Side-chain swaps in a nanobody designed against FabZ

The target is 3-hydroxyacyl-[acyl-carrier-protein] dehydratase FabZ from Pseudothermotoga lettingae.

Target sequence: MNIDEIKQILPHRFPMLLVDRIVEKSEDHAKAIKNVTASEIFFLGHFPAYPIYPGVLIIEGLAQTAGLMLLNRGESVIPVFAGIDNARFKSEVRPGDVLEYEVWLKERKLGMAKVEAIAKVQGKIVATATLLVGVRKNEK

Starting nanobody, numbered sequentially rather than by an antibody scheme: EVQLVESGGGVVQPGGSLRLSCVASRITFPLEYMAWYRQTPGNQRDWLATINLEGSTFYADSVKGRFTVSRDNAKNTVYLQMNSLRPEDTALYYCRDVENDYWGQGTLVTVSS

The predicted pose of the binder on its target:
């Protein structure tokens, strides 16, 4: 699934679209890629002397991967966070790294989903989180 | 380099049970995420279950309630308990080290009368 197909599912756009490609997707499991380039707008402020991809944006990318797992093309919804139970950051992510996202559905109940999520760089886990995500209808 | 060996496959009647094992070797610390997949001829491998180091489990809807993943960290072993087996569960079953993307050789499960 390329970026054009992703845009048909997620409402996010630059600079907040933080998934470049889906490599695997089902109703309960997904894998995605985010390339972290030297040209990321966030490095203007985080940090000028030593660029580090912000940890909260890793969590956002994981949530967008979860959204791609849970949503279908043409749905008129806005994905929203309801919670982040555990987030751990194990290593810095820097310009030149490729983030690999993998997510698993734990439970879906009452319009909400609980999702286990990991981010890897070069075969090492750099972040983990448990996400509680939902949707709002994009109504008039 | 991690080495994974699955075992416990075999022939079973519909409604029966099997317990698969996946033993990990050549590791220096416990593997954080382990997963089970299965594959039928001509198809991609299907994700079935994942277990993390703390023992939290995640299941594909197709096997939820019938399959249980567990682990014994002292033995570096992950198990898949399969109950209420159906003919459509016939497949080659693989374990996966999620972090390093290593796979075992697979163990065959056949459900037939």
């Amino acid at each position: 699934m390329n970026i054009d197909e992703i845009k048909q599912i997620l409402p996010h756009r630059f600079p907040m679209l933080l998934v470049d490609r889906i490599v695997e997707k089902s109703e309960d499991h997904a894998k995605a890629i985010k390339n972290v380039t030297a040209s990321e707008i966030f490095f203007l402020g985080h940090f000028p002397a030593y660029p580090i991809y912000p940890g909260v944006l890793i969590i956002e990318g994981l949530a967008q991967t979860a959204g791609l797992m849970l949503l279908n093309r043409g749905e008129s919804v806005i994905p929203v966070f309801a919670g982040i139970d555990n987030a751990r950051f194990k290593s810095e992510v820097r310009p030149g790294d490729v983030l690999e996202y993998e997510v698993w559905l734990k439970e879906r109940k009452l319009g909400m989903a609980k999702v286990e999520a990991i981010a890897k760089v070069q075969g090492k886990i750099v972040a983990t989180a448990t996400l509680l995500v939902g949707v709002r209808k994009n109504e008039k | 380099e991690v080495q994974l060996v699955e075992s416990g496959g075999g022939v079973v009647q519909p409604g029966g049970s099997l317990r698969l094992s996946c033993v990990a070797s050549r590791i220096t610390f416990p593997l954080e995420y382990m997963a089970w997949y299965r594959q039928t001829p001509g198809n991609q491998r299907d994700w079935l279950a994942t277990i993390n180091l703390e023992g939290s489990t995640f299941y594909a809807d197709s096997v939820k309630g019938r399959f249980t993943v567990s682990r014994d960290n002292a033995k570096n072993t992950v198990y898949l308990q399969m109950n209420s087996l159906r003919p459509e569960d016939t497949a080659l079953y693989y374990c996966r080290d999620v972090e390093n993307d290593y796979w075992g050789q697979g163990t065959l499960v056949t459900v037939s009368s």

All structures and binding changes described here are computed, and none has been confirmed by experiment.

Step 1 applies Tyr59Asn + Val98Ile to the starting nanobody, the initial working design. Tyr59 in CDR2 grazes target Leu105, while Val98 in CDR3 rests on target Trp104 and makes a backbone hydrogen bond to target Lys120. Predicted affinity falls sharply, and both swaps are dropped. No reliable bound structure emerges, and neither swap can be blamed individually.

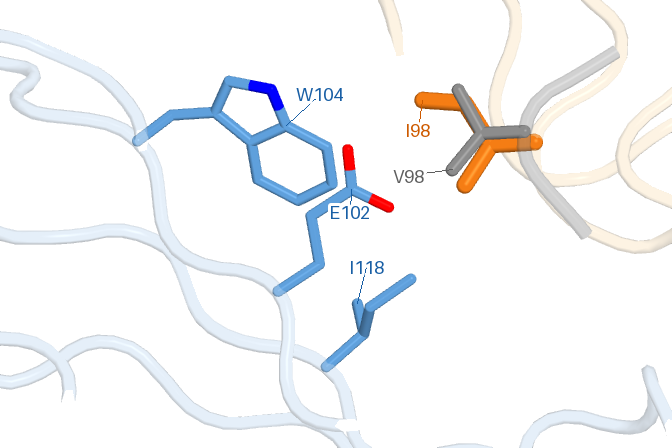
Val98Ile, with the old side chain in gray, the new one in orange, and target Glu102, Trp104 and Ile118 in blue. Dashes in these pictures mark polar contacts in a single prediction; the discussion ignores those that don't recur across predictions.

Step 2, Phe58Ile, replaces a CDR2 ring that lies against target Trp104, Lys106 and Glu116. The swap is computed to be strongly unfavorable and is discarded. The nanobody cannot be placed with confidence, perhaps because a branched side chain cannot reproduce the ring's broad, flat contact.

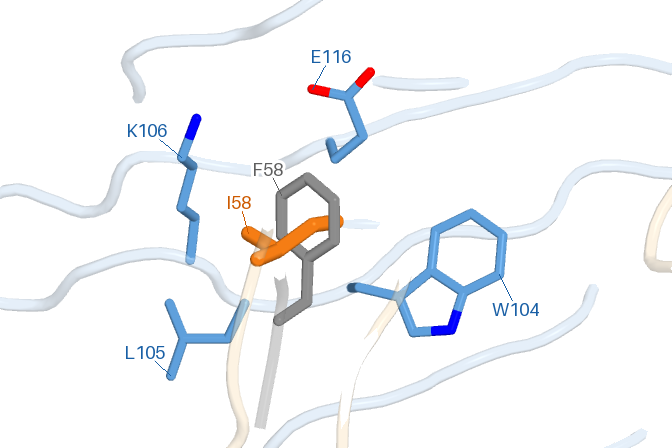
Phe58Ile beside target Trp104, Leu105, Lys106 and Glu116.

Step 3 is Tyr33Trp, in CDR1. The tyrosine touches target Trp104, Glu116, Ile118 and Ile125 and hydrogen-bonds to that glutamate. The variant is expected to be a much weaker binder, so Tyr33 stays. Its binding geometry is uncertain, but tryptophan is bulkier and lacks the hydroxyl, so it probably disturbs both fit and hydrogen bonding.

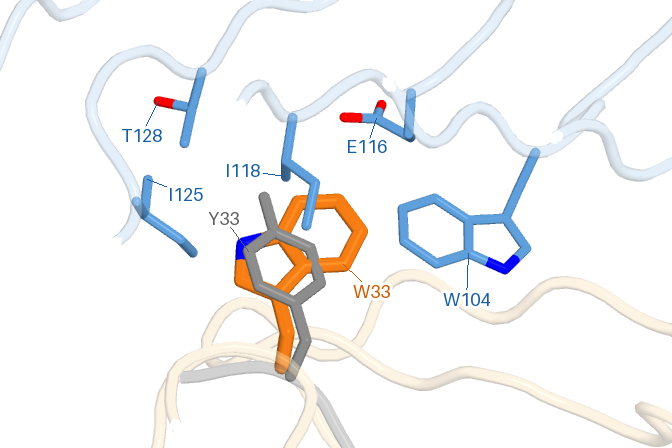
Tyr33Trp with target Trp104, Glu116, Ile118, Ile125 and Thr128.

Step 4, Tyr59Gln, changes only the residue that skims target Leu105. It comes out far behind in the prediction and is set aside, with no dependable model of the complex. So marginal a contact does not explain the loss; the tyrosine may instead support the nanobody's own structure around CDR2.

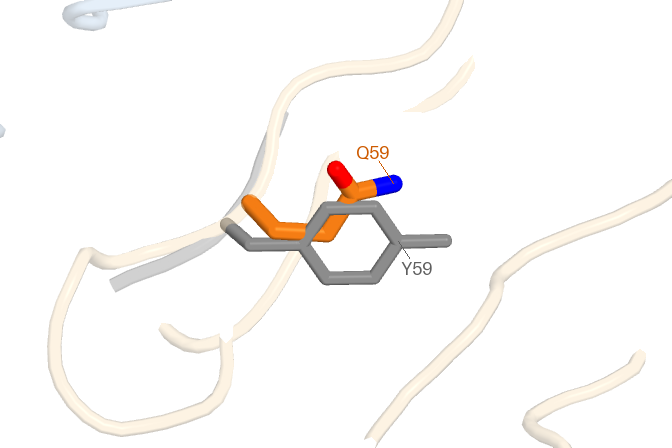
Tyr59Gln, with no target residue near enough to draw.

Step 5 combines Thr50His + Arg96Ser. Thr50 in CDR2 touches and hydrogen-bonds to target Trp104. Arg96 in CDR3 forms a salt bridge with target Glu102, close to the like charges of target Lys31 and Lys120. The pair is expected to reduce affinity greatly and is not kept. No convincing complex is found. Histidine may crowd the tryptophan, and serine cannot form the salt bridge, but these effects are not separated.

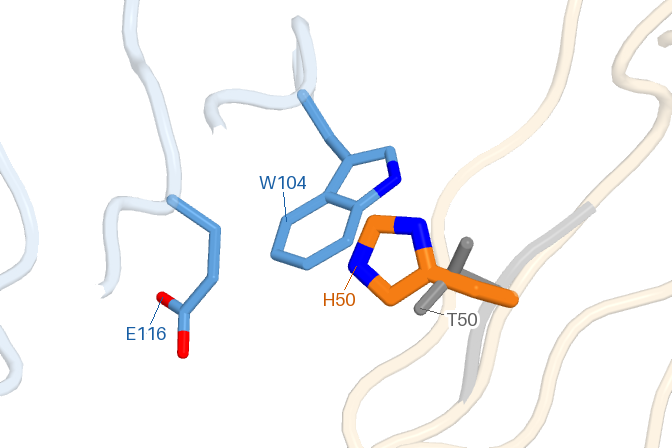
Thr50His, overlaid on the earlier design's pose, with target Trp104 and Glu116.

Step 6, Phe29Glu + Leu31Ile, alters two CDR1 residues that have no consistent contact with FabZ. Predicted affinity rises, and both swaps enter the working design. The new residues make no lasting contact either, so direct interactions do not account for the gain. One or both may influence the loop that presents the nanobody's Glu32 and Tyr33.

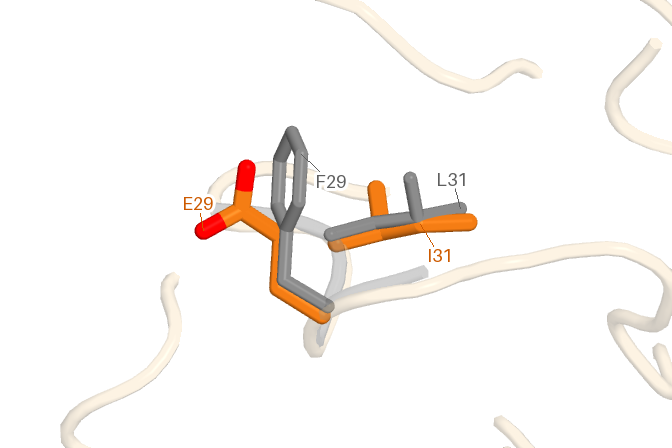
Phe29Glu + Leu31Ile, with no target residue near enough to draw.

Step 7 is Glu99Tyr, in CDR3. The glutamate lies along target Lys124 and Ile125, hydrogen-bonds to the latter's backbone, and makes a backbone hydrogen bond to target Lys120. The swap is computed to be highly unfavorable, and Glu99 remains. The variant has no well-defined docking position; a bulky ring may be unable to lie along this strand and bond to it as glutamate does.

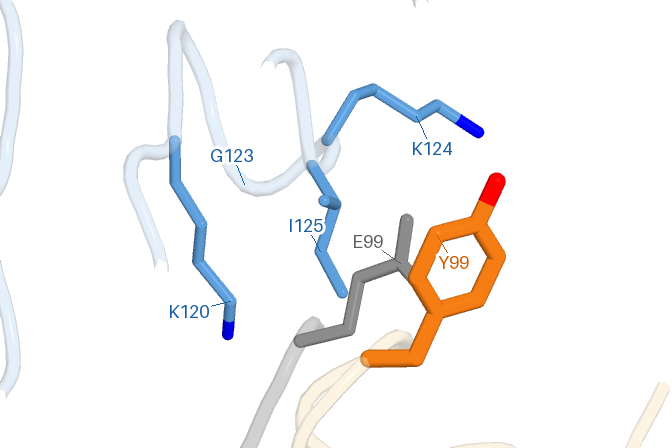
Glu99Tyr beside target Lys120, Gly123, Lys124 and Ile125.

Step 8 is Asn52Lys + Glu99Asp. Asn52 in CDR2 hydrogen-bonds to target Glu116, and Glu99 engages target Lys120, Lys124 and Ile125. Predicted affinity is essentially unchanged, so the working design stands. Lys52 forms a salt bridge with target Glu116, but Asp99 retains only packing against target Ile125. The nanobody's Glu32 also loses its salt bridge to target Lys90 and its contact with target Ile125. The gains and losses may cancel, or each may be small.

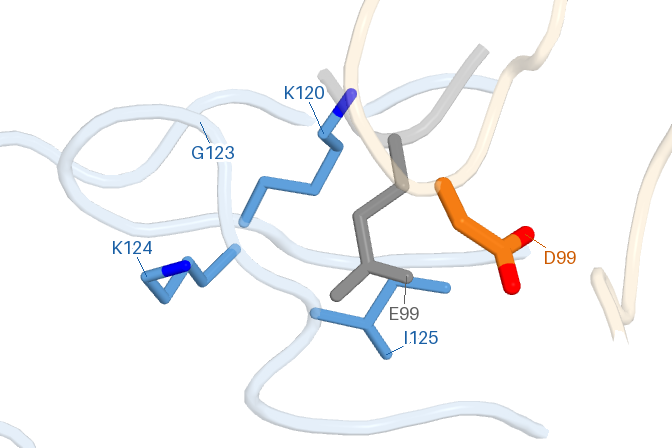
Glu99Asp beside target Lys120, Gly123, Lys124 and Ile125.

Step 9, Asn100His, changes a CDR3 residue that only brushes target Gly123. The variant comes out ahead in the prediction and becomes the working design. Histidine makes the same glancing contact, which leaves the improvement unexplained.

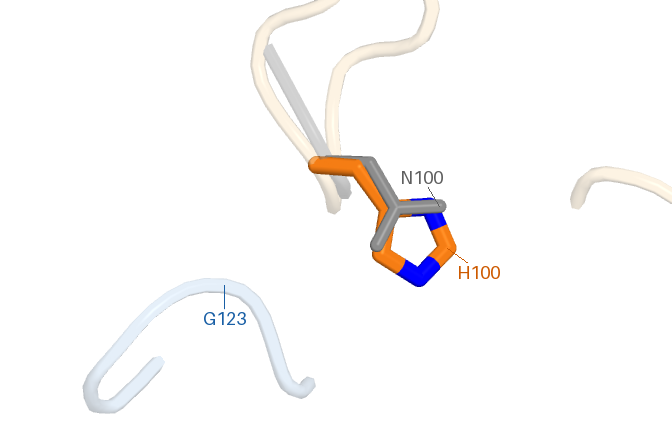
Asn100His near target Gly123.

Step 10, Tyr33Lys, returns to the ring seated among target Trp104, Glu116, Ile118 and Ile125. Predicted affinity falls steeply, and the swap is rejected. No trustworthy bound arrangement appears. Lysine could in principle pair with the glutamate, but it probably cannot replace tyrosine's packing on the surrounding hydrophobic side chains.

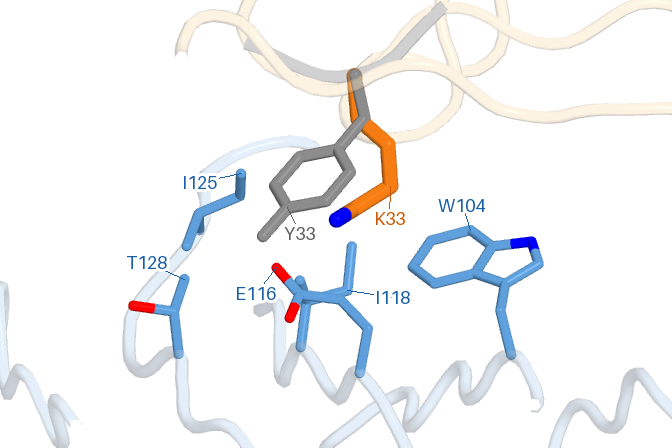
Tyr33Lys, overlaid on the earlier design's pose, with target Trp104, Glu116, Ile118, Ile125 and Thr128.

Step 11 makes Glu99Asp alone, shortening the residue that meets target Lys120, Lys124 and Ile125. It comes out about level in the prediction and is not adopted. Aspartate again keeps only the packing on target Ile125, suggesting that the lost hydrogen bonds are dispensable and that tyrosine's problem is more likely bulk or loss of charge. The nanobody's Glu32 keeps its contacts this time, which points to Lys52 as the probable cause of their loss in step 8.

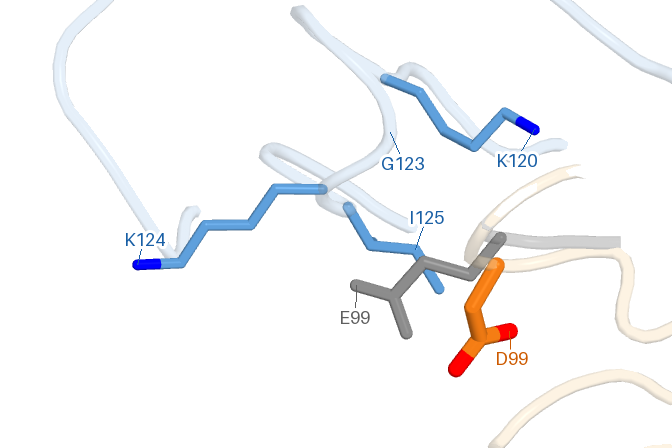
Glu99Asp with target Lys120, Gly123, Lys124 and Ile125.

Step 12 is Tyr33Pro + Tyr59Gly. Tyr33 covers the patch around target Trp104 and Glu116, while Tyr59 now lightly touches target Asp28. The result is expected to be a far weaker binder and is discarded. The complex cannot be modelled reliably. Both swaps remove a ring and alter backbone flexibility, so either could be responsible.

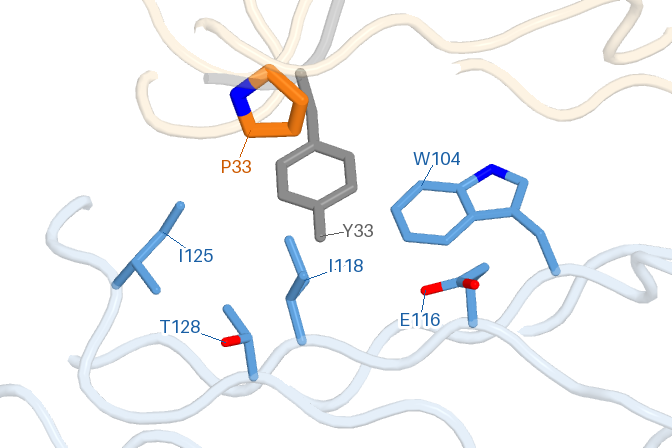
Tyr33Pro with target Trp104, Glu116, Ile118, Ile125 and Thr128.

Step 13 repeats Glu99Tyr, now next to the nanobody's His100, with the glutamate still contacting target Lys120, Lys124 and Ile125. The swap is again expected to reduce affinity severely and is left out. The bound position is once more unresolved, so the new neighbor apparently does nothing to accommodate the ring.

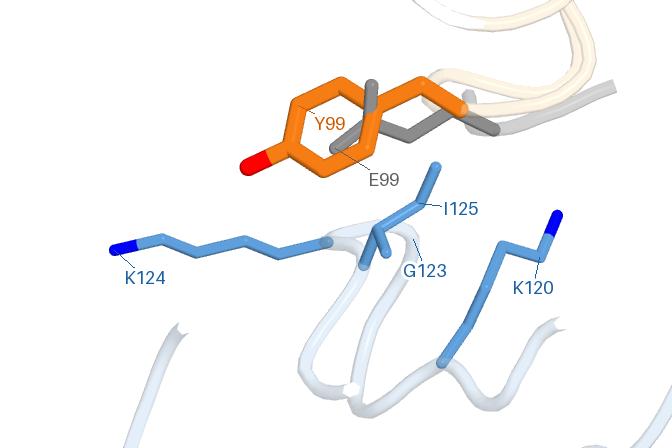
Glu99Tyr with target Lys120, Gly123, Lys124 and Ile125.

Step 14, Asn52Tyr, replaces the small amide that hydrogen-bonds to target Glu116. It is computed to be very unfavorable, and Asn52 is retained. No credible binding mode results. Since lysine is tolerated here in step 8, the site may accept a flexible partner for the glutamate but not a rigid ring.

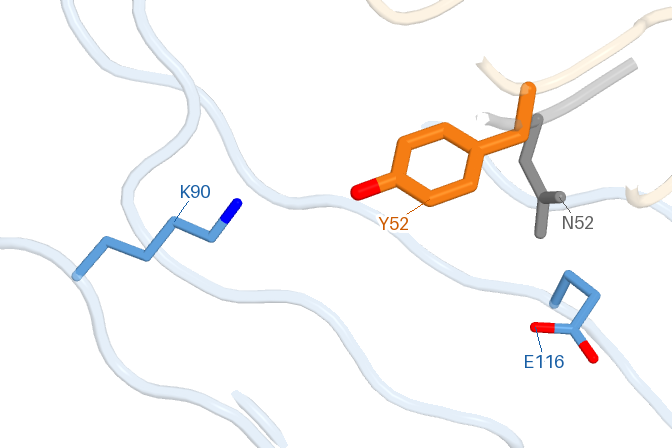
Asn52Tyr near target Lys90 and Glu116.

Step 15, Phe58Leu, revisits the ring against target Trp104, Lys106 and Glu116. The variant comes out far behind in the prediction and is dropped. Leucine touches the same residues, but the nanobody's Tyr33 loses its packing on target Trp104 and Glu116, along with its hydrogen bond. Nanobody Asp61 also comes near the like charge of target Asp28. The ring thus seems to hold neighboring parts of the interface in register.

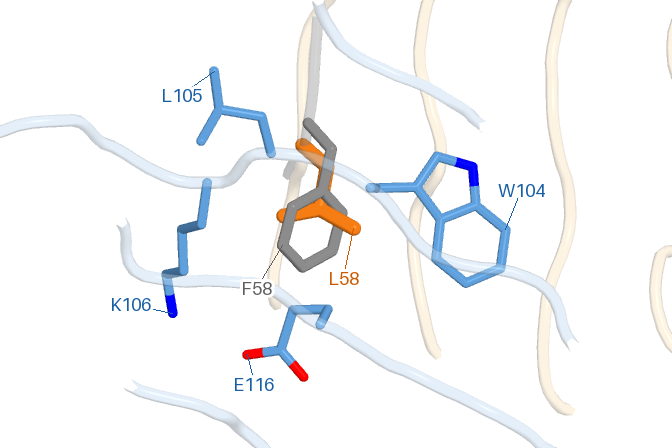
Phe58Leu beside target Trp104, Leu105, Lys106 and Glu116.

Step 16, Phe58Tyr, adds a hydroxyl to the same ring on target Trp104, Lys106 and Glu116. The swap is computed to be roughly neutral, and Phe58 stays. Tyrosine preserves the packing and hydrogen-bonds to target Glu116, while the nanobody's Asn52 loses its bond to that residue. One hydrogen bond appears simply to replace another.

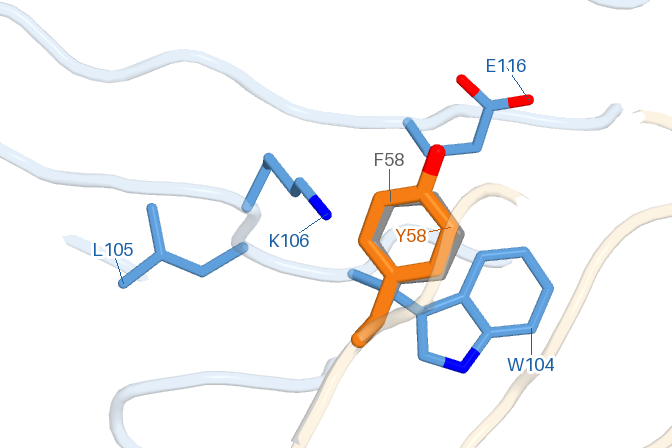
Phe58Tyr beside target Trp104, Leu105, Lys106 and Glu116.

The best design overall is that of step 9, carrying Phe29Glu + Leu31Ile + Asn100His. It is expected to be a much stronger binder than the starting nanobody, and its interface is modelled with confidence.

Final sequence: EVQLVESGGGVVQPGGSLRLSCVASRITEPIEYMAWYRQTPGNQRDWLATINLEGSTFYADSVKGRFTVSRDNAKNTVYLQMNSLRPEDTALYYCRDVEHDYWGQGTLVTVSS

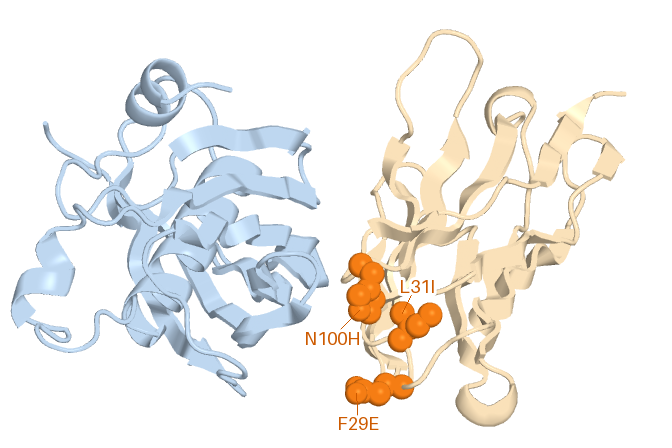
The final complex, with FabZ in pale blue, the nanobody in pale orange, and side chains that differ from the start as orange spheres.

The predictions favor a binder that covers the exposed strand surface around target Trp104 and supplies polar partners for the charges nearby. On the nanobody, this means tyrosine at 33 and an aromatic ring, phenylalanine or tyrosine, at 58. Its Trp47, Thr50 and Val98 complete the packing around the tryptophan, although none is varied alone. Position 52 suits a small or flexible polar partner for target Glu116, and position 99 suits either acidic residue against target Ile125. Modelled salt bridges link nanobody Glu32, Arg96 and Asp101 to target Lys90, Glu102 and Lys120, respectively.

The predictions disfavor replacing the nanobody's Tyr33 or Tyr59, putting a branched aliphatic side chain at 58, or placing tyrosine at 52 or 99. The computed gains come from the margins, with Glu29 and Ile31 as a pair and histidine at 100, while the central contacts are left intact.